Student: The target is the plasmid stabilization system protein ParE from Aminicella lysinilytica: MGKCSISFASPAKDDIMQIRTYISNVLKNKKAARDTIDIIERAVMSLSEMPERGRKVLDEDIDAQGIRFIIAGNFVIFFRIDAESIIIIRILHNKRNWRELLQGDSKQVKE

The starting nanobody, numbered sequentially along its chain, is: DVQLVESGGGLVQAGGSLGLSCAASGTLALFYTMGWYRQAPGKQREMVATSSFSGSTNYADSAKGRFTISRDNAKNTVYLQMNSLKPEDTAVYYCNYESNRHYRGGGNYWGQGTQVTVSS

Predicted structure:
């Protein structure tokens, strides 16, 4: 209960790198990039104590996958709980079409 | 299990420059801090410079303005450029990797150390 291991799926690693690069290099704001990454890390780390506090995604196609989320500033952190492991699946801006992005198992096969 | 491979130490004259590098490998966390510490004979190990994943850097007062830490995330490698070296910079320099133990790849790991000697 109290010591969940946290790991990141490859798409989540890509998400965090894209967030950092966009804010730092495209928006030319290294401080905001640092602050944003720090907010995201603090939110991810909060799951180590009580991962069940994440809300379930209320979508028929997605809910069956056991995906939960928490909010970190302007971003939503999607994760799954497997026994004593927390797998961070995606980290997406709250304005993006995250439902389409999370439905990727059939689209990943075809694309 | 993180392994750290250091390189770049040596002997240099006062006022000179030297670059250190440290590559991390193994099971690495996404969020980790790497840095350089040093220990002179008879003294405690002290922080020289650190670089976090988010891009924050921290320098000891004795290093500010002379030393620059940088990081290549693609190579999981941290560098320390040391300029305007002084005899008091003589020490064994240690690479450090630290990440929260809750992350896969978390923990606190040290390199073997590399000797830097600054002659007057």
């Amino acid at each position: 209960m109290g010591k969940c291991s946290i790991s990141f799926a490859s798409p989540a690693k890509d998400d965090i790198m894209q967030i950092r690069t966009y804010i730092s290099n495209v928006l030319k704001n290294k401080k905001a990039a640092r602050d944003t990454i720090d907010i995201i890390e603090r939110a991810v780390m909060s799951l180590s104590e009580m991962p069940e506090r994440g809300r379930k995604v209320l979508d028929e196609d997605i809910d069956a996958q056991g995906i939960r989320f928490i909010i970190a500033g302007n971003f939503v952190i999607f994760f799954r709980i497997d026994a004593e492991s927390i797998i961070i699946i995606r980290i997406l801006h709250n304005k993006r079409n995250w439902r389409e992005l999370l439905q990727g198992d059939s689209k990943q096969v075809k694309e | 299990d993180v392994q750290l491979v250091e390189s770049g130490g040596g002997l240099v004259q006062a006022g000179g420059s030297l670059g250190l590098s440290c590559a991390a490998s193994g099971t690495l966390a996404l969020f980790y801090t790497m840095g350089w510490y040093r220990q002179a004979p008879g003294k405690q190990r002290e922080m020289v410079a650190t670089s976090s994943f988010s891009g924050s850097t921290n320098y000891a007062d004795s290093a500010k303005g002379r030393f620059t830490i940088s990081r290549d995330n693609a190579k999981n490698t941290v560098y320390l450029q040391m300029n305007s070296l002084k005899p008091e910079d003589t020490a064994v320099y240690y690479c450090n990797y630290e990440s929260n133990r809750h992350y896969r790849g978390g923990g606190n790991y040290w390199g073997q150390g590399t000797q830097v000697t600054v002659s007057s």

Tutor: All the structures and outcomes here are a model's predictions, with no binding measurements behind them.

Student: The first candidate is F31M+G55E. In CDR1, F31 rests against the target's F8, I16 and E41, while G55 in CDR2 only grazes its R34. What happens?

Tutor: By the model, it is less likely to bind than the start. M31 keeps the same partners and E55 brushes the target's R20 and S24, but binder S54 loses its hydrogen bond to target D38. Replacing the flexible glycine may disturb CDR2.

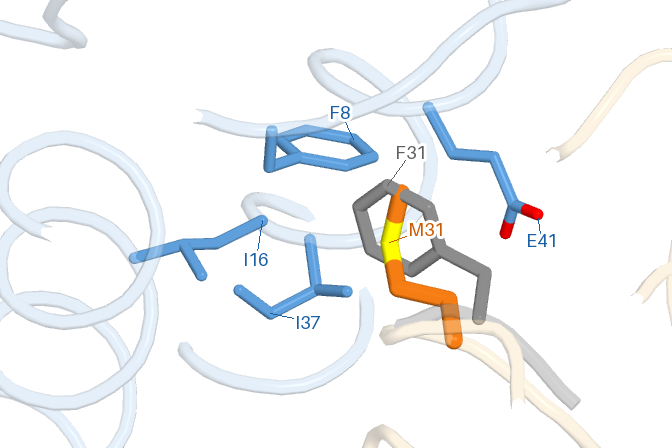
F31M beside the target's F8, I16, I37 and E41, with the old side chain gray, the new one orange and target residues blue. In every panel, a dashed line is a polar contact in that particular model; the description keeps to bonds found in a majority of the models.

Student: What about F31H+G55Q, at the same two positions?

Tutor: Binding becomes far less likely, and the model cannot place the nanobody reliably. A polar histidine may suit the largely hydrophobic patch poorly, though the glycine is gone too.

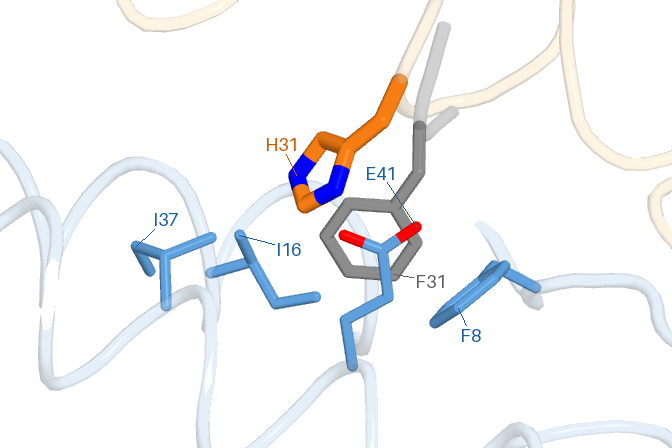
F31H with the target's F8, I16, I37 and E41.

Student: In F53P+Y103F, CDR2's F53 starts against target M17 and I37, with a backbone hydrogen bond to R20. CDR3's Y103 lies on target I6, F8 and M45 and hydrogen-bonds to E41.

Tutor: This candidate is far less likely to bind, with no dependable predicted pose. Proline restricts the backbone and could distort CDR2, while phenylalanine lacks tyrosine's hydroxyl. The pair cannot separate those effects.

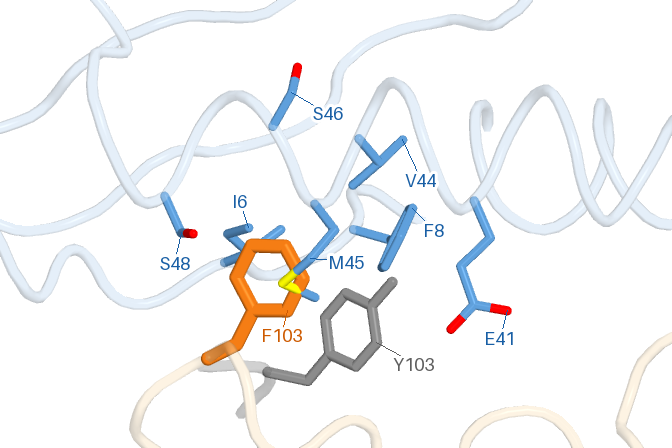
Y103F overlaid on the earlier pose, near the target's I6, F8, E41 and M45.

Student: And S54N+N100I? S54 touches the target's R34 and I37 and hydrogen-bonds to D38; N100, in CDR3, touches its M45.

Tutor: The predicted chance of binding falls sharply, and no convincing complex forms. Isoleucine's branched side chain might fit CDR3 badly, but no contacts are available to show it.

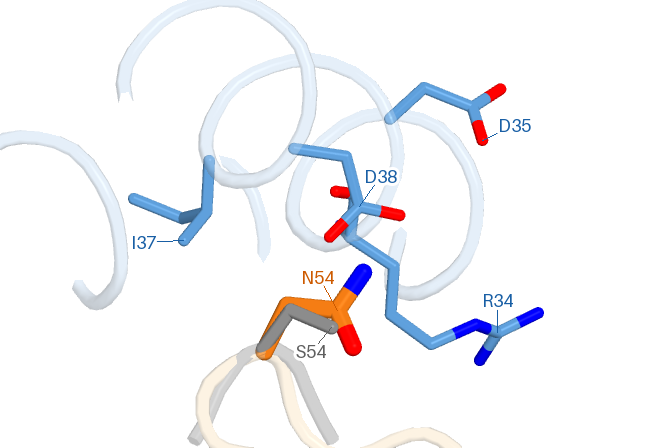
S54N overlaid on the earlier pose, beside the target's R34, D35, I37 and D38.

Student: H102Y+R104Y changes two CDR3 residues whose backbones hydrogen-bond to target I6. H102 also meets the target's K3, M45 and S48, and R104 its S7.

Tutor: The model finds it about as likely to bind, so the start remains the running best. Both tyrosines keep the backbone bonds, and only the S48 contact goes. Pairing with a target strand through the backbone probably leaves some freedom in side chains.

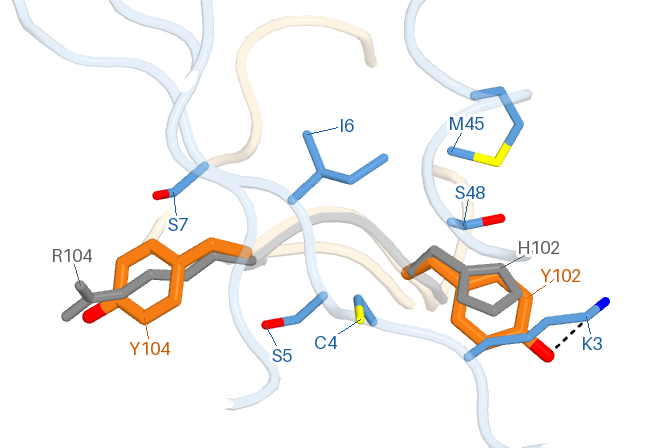
H102Y+R104Y alongside the target's K3, I6, S7, M45 and S48.

Student: How does F53H+S54A fare? It alters the ring against target M17 and I37 and the serine bonded to D38.

Tutor: It comes out less likely to bind. H53 keeps the backbone bond to R20 and trades its hydrophobic contacts for a hydrogen bond to target E41. A54 still touches R34 and I37 but cannot bond to D38, which may be part of the cost.

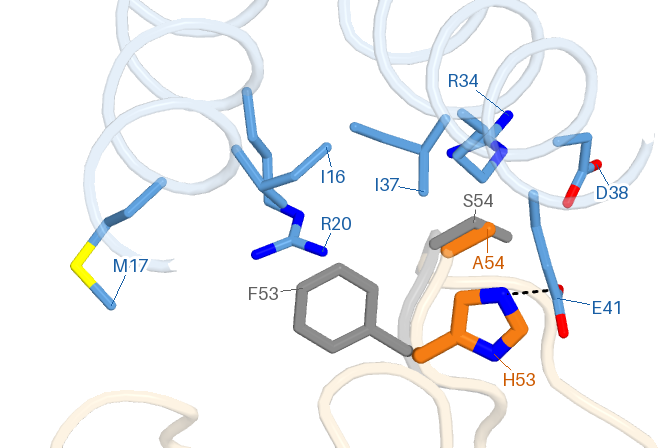
F53H+S54A among the target's M17, R20, R34, I37, D38 and E41.

Student: S54N+H102R again replaces the partner of target D38, along with the histidine against K3, M45 and S48.

Tutor: This one is more likely to bind, by the model, and becomes the running best. N54 keeps serine's contacts, including the D38 bond, and R102 holds target I6, M45 and S48. Binder L30 adds target K13, and F31 adds I37, so the gain may come from snugger seating. Either substitution could be responsible, but asparagine's acceptability here casts suspicion on N100I earlier.

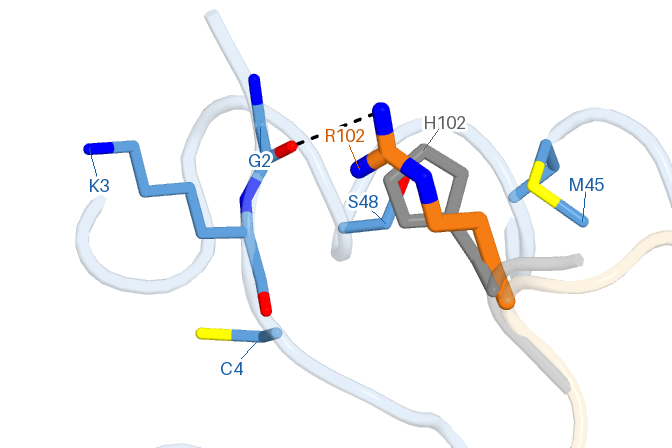
H102R near the target's K3, C4, M45 and S48.

Student: From there, what does F31M+N100K do? F31 now sits on the target's F8, I37 and E41, and N100 on its M45.

Tutor: The predicted likelihood of binding hardly moves, and neither substitution is kept. M31 loses I37, while K100 keeps M45 and forms a salt bridge with E41. A loss and a gain may cancel, or both may be minor.

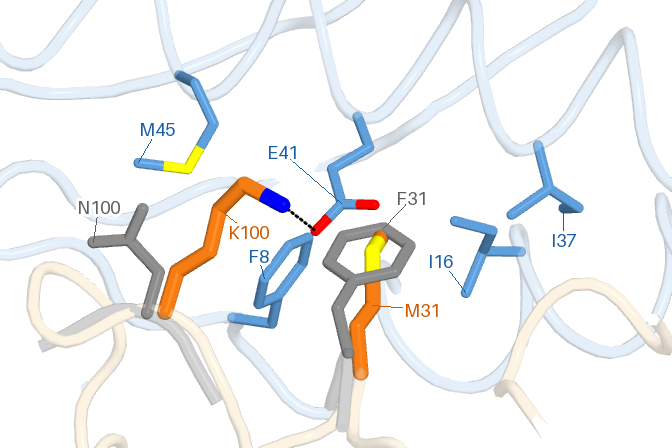
F31M+N100K with the target's F8, I16, I37, E41 and M45.

Student: Consider F53G+R102Y. F53 covers the target's I16, M17, R20 and I37, and R102 touches its M45 and S48.

Tutor: The model makes this less likely to bind than the running best. G53 retains only the backbone bond to R20; Y102 keeps M45 and the I6 bond but swaps S48 for K3. Glycine may loosen the loop, or giving up arginine may undo part of the earlier gain.

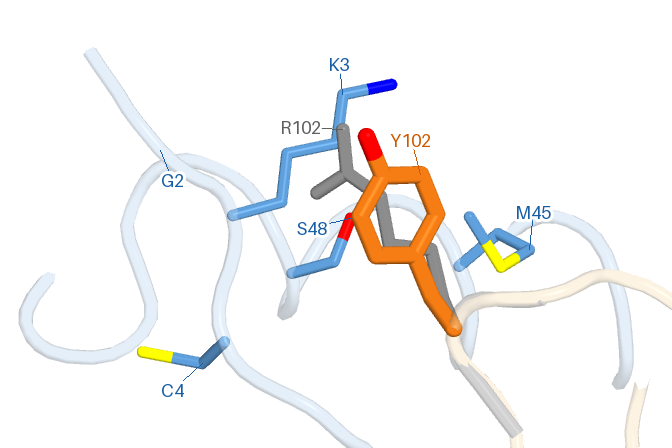
R102Y near the target's K3, C4, M45 and S48.

Student: F31Y+N54W enlarges the residue on target F8, I37 and E41, and the one bonded to D38. What is predicted?

Tutor: Binding is much less likely, and the model settles on no trustworthy arrangement. Tryptophan may be too bulky against the helix carrying R34 and D38, and tyrosine's hydroxyl could crowd the patch around F8.

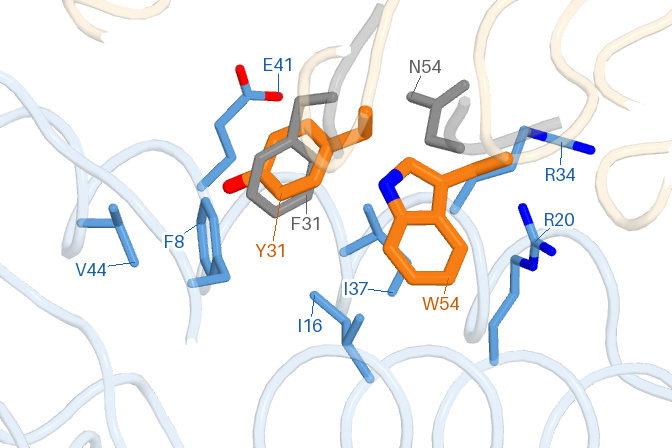
F31Y+N54W overlaid on the earlier pose, among the target's F8, I16, R34, I37 and E41.

Student: What of N54Q+Y103K? N54 bonds to target D38, while Y103 lies across I6, F8, E41 and M45 and bonds to E41.

Tutor: It is far less likely to bind, with the predicted pose left uncertain. Lysine could pair with E41, but it puts a charge on a mostly hydrophobic surface and lacks a broad ring. Glutamine's extra length may also misplace the amide.

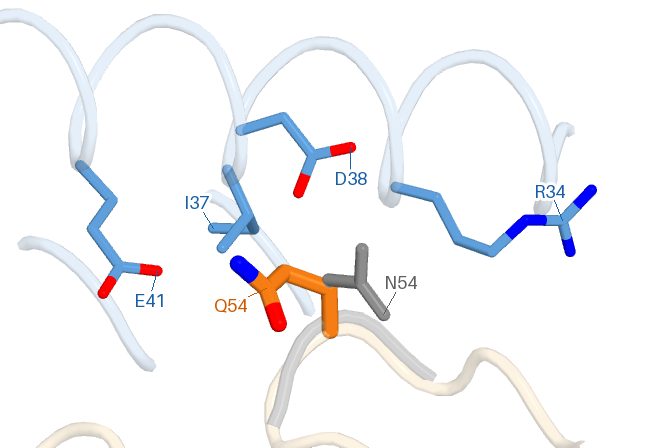
N54Q overlaid on the earlier pose, beside the target's R34, I37, D38 and E41.

Student: In L30I+R101P, CDR1's L30 touches target F8, K13 and I16, while CDR3's R101 has no lasting contact.

Tutor: The predicted chance of binding rises, making this the running best. I30 keeps F8 and I16 and exchanges K13 for M17, a more hydrophobic set of neighbors. P101 makes no steady contact either, but might stiffen CDR3 in a useful shape. The credit cannot be divided.

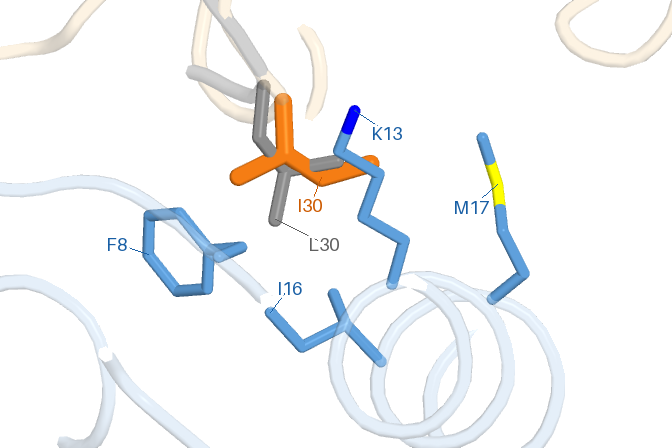
L30I against the target's F8, K13, I16 and M17.

Student: Y32N+E98S changes one residue in CDR1 and one in CDR3, neither in steady contact with the target. Does it matter?

Tutor: By the model, it is more likely to bind, and it takes over as the running best. The new residues make no steady contact either, so contacts do not explain this. An effect on loop shape is possible.

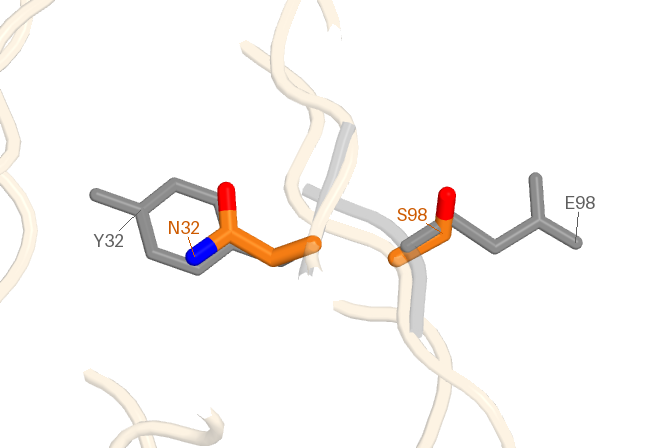
Y32N+E98S, with no target residue close enough to draw.

Student: How about F31V+F53L? F31 now reaches the target's F8, I16, I37 and E41, and F53 its I16, M17, R20 and I37.

Tutor: That leaves the nanobody less likely to bind in the model. V31 touches only E41, L53 keeps only the backbone bond to R20, and binder I30 loses I16. Shrinking both side chains probably leaves the hydrophobic patch underfilled.

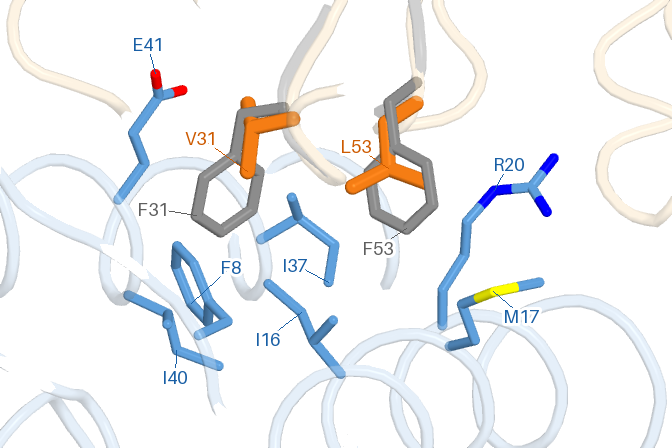
F31V+F53L among the target's F8, I16, M17, R20, I37 and E41.

Student: F53L+Y103F replaces that same F53, plus the tyrosine that lies on target I6, F8 and M45 and bonds to E41.

Tutor: Binding is predicted to be about equally likely, so the running best stands. L53 again loses its packing, and F103 keeps its neighbors without the hydrogen bond. Binder R102 leaves the backbone of target K3 for a bond to S48 and a salt bridge with E49, which may compensate. Since both substitutions are tolerated here, F31V and F53P look the likelier culprits in their earlier pairs.

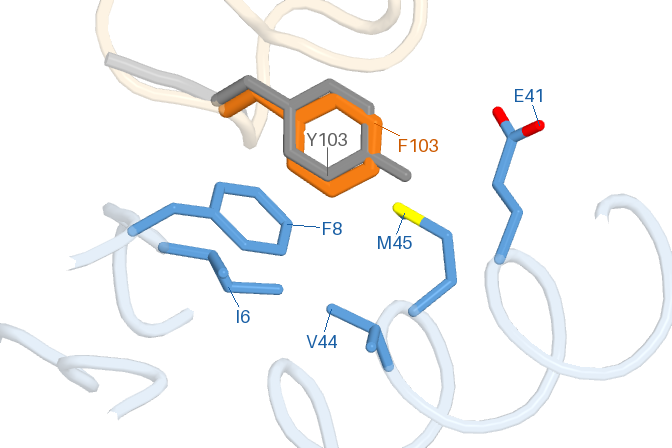
Y103F against the target's I6, F8, E41, V44 and M45.

Student: I30L+N54S restores two starting residues. I30 touches target F8, I16 and M17; N54 touches R34 and I37 and bonds to D38.

Tutor: The model rates it less likely to bind. L30 trades M17 for K13, and S54 keeps the D38 bond but loses R34. At least one of the replaced residues seems to help, perhaps through those extra contacts.

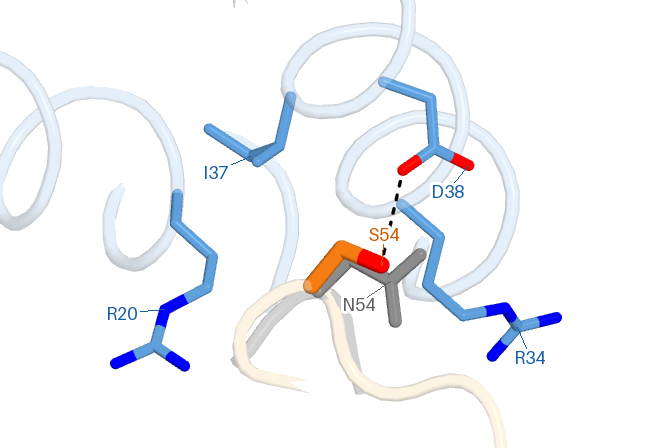
N54S beside the target's R20, R34, I37 and D38.

Student: And I30L+R102H? Alongside that isoleucine, it reverts R102, which touches target K3 and M45 and bonds to the backbones of K3 and I6.

Tutor: Here too, predicted binding is less likely. L30 loses M17, as does the binder's framework residue N73. H102 keeps I6 and M45 and touches S48, but lets go of K3. Arginine's reach may be worth its closeness to a positive lysine, although I30L could account for both reversions.

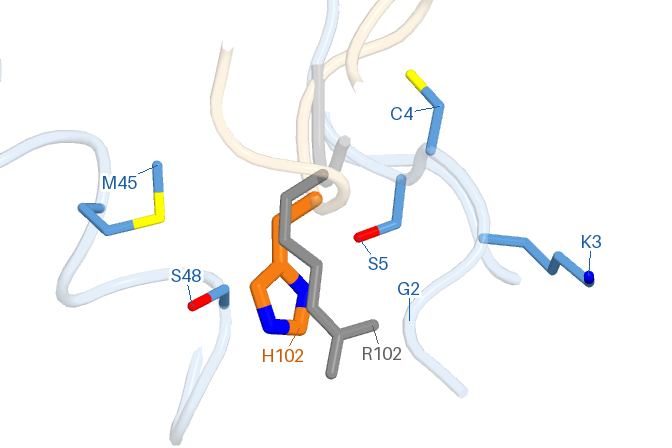
R102H near the target's K3, C4, S5, M45 and S48.

Student: N54E+S56D puts two acids in CDR2, replacing the partner of target D38 and a serine that only skims R34.

Tutor: The candidate is less likely to bind, by the model. D56 gains a salt bridge with R34, but E54 loses the D38 bond and sits near the target's acidic D38 and E41. That repulsion probably outweighs the new bridge.

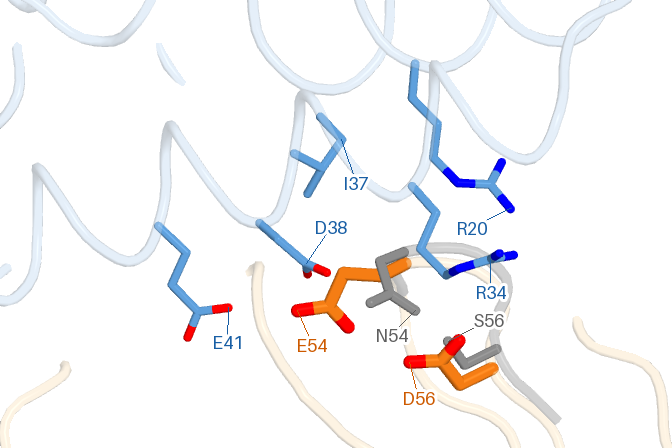
N54E+S56D among the target's R20, R34, I37, D38 and E41.

Student: What does F53W+R104H do? F53 covers target I16, M17, R20 and I37, while R104 touches S7 and pairs with I6 through its backbone.

Tutor: It lowers the predicted likelihood of binding. Both new residues keep their partners, yet binder I30 and N73 lose M17, and R102 loses its bond to K3. The larger tryptophan may nudge its neighbors aside, though histidine could contribute.

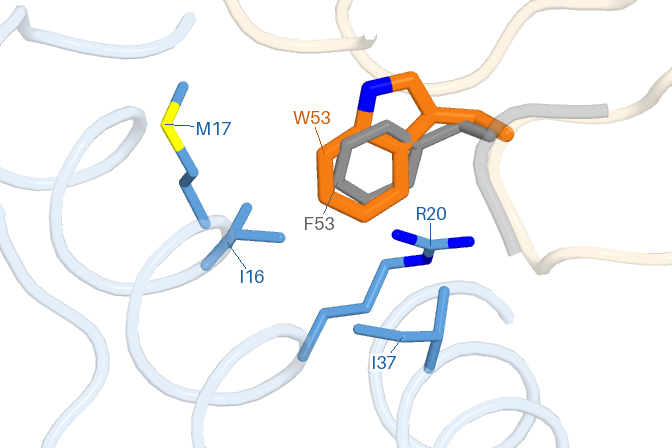
F53W against the target's I16, M17, R20 and I37.

Student: Which design is best overall?

Tutor: The one carrying L30I+Y32N+S54N+E98S+R101P+H102R. By the model, it is far more likely to bind than the start, and its interface is confidently predicted: DVQLVESGGGLVQAGGSLGLSCAASGTLAIFNTMGWYRQAPGKQREMVATSSFNGSTNYADSAKGRFTISRDNAKNTVYLQMNSLKPEDTAVYYCNYSSNPRYRGGGNYWGQGTQVTVSS

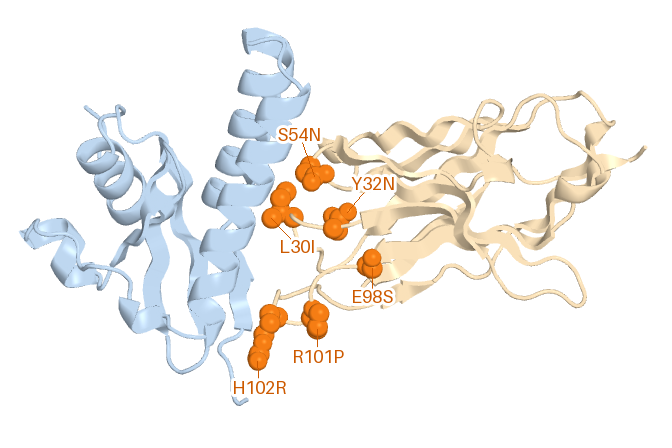
The whole final complex, with the target pale blue, the binder pale orange and side chains that differ from the start as orange spheres.

Student: So what does this target want from a binder?

Tutor: The predictions favor hydrophobic cover for the target's F8, I16, M17 and I37, supplied by binder I30, F31 and F53. Position 54 suits a small, neutral hydrogen-bonding residue facing target D38, preferably asparagine. In CDR3, the backbones of 102 and 104 pair with target I6, the best design has arginine at 102, and an aromatic ring at 103 spans target I6, F8 and M45, its hydroxyl apparently optional. Binder N32, S98 and P101 come with the gains despite making no steady contact.

The predictions argue against an acid or a bulky residue at 54, valine or histidine at 31, proline or glycine at 53, isoleucine at 100, lysine at 103 and replacing G55. Every substitution comes in a pair, so each of these preferences remains an inference.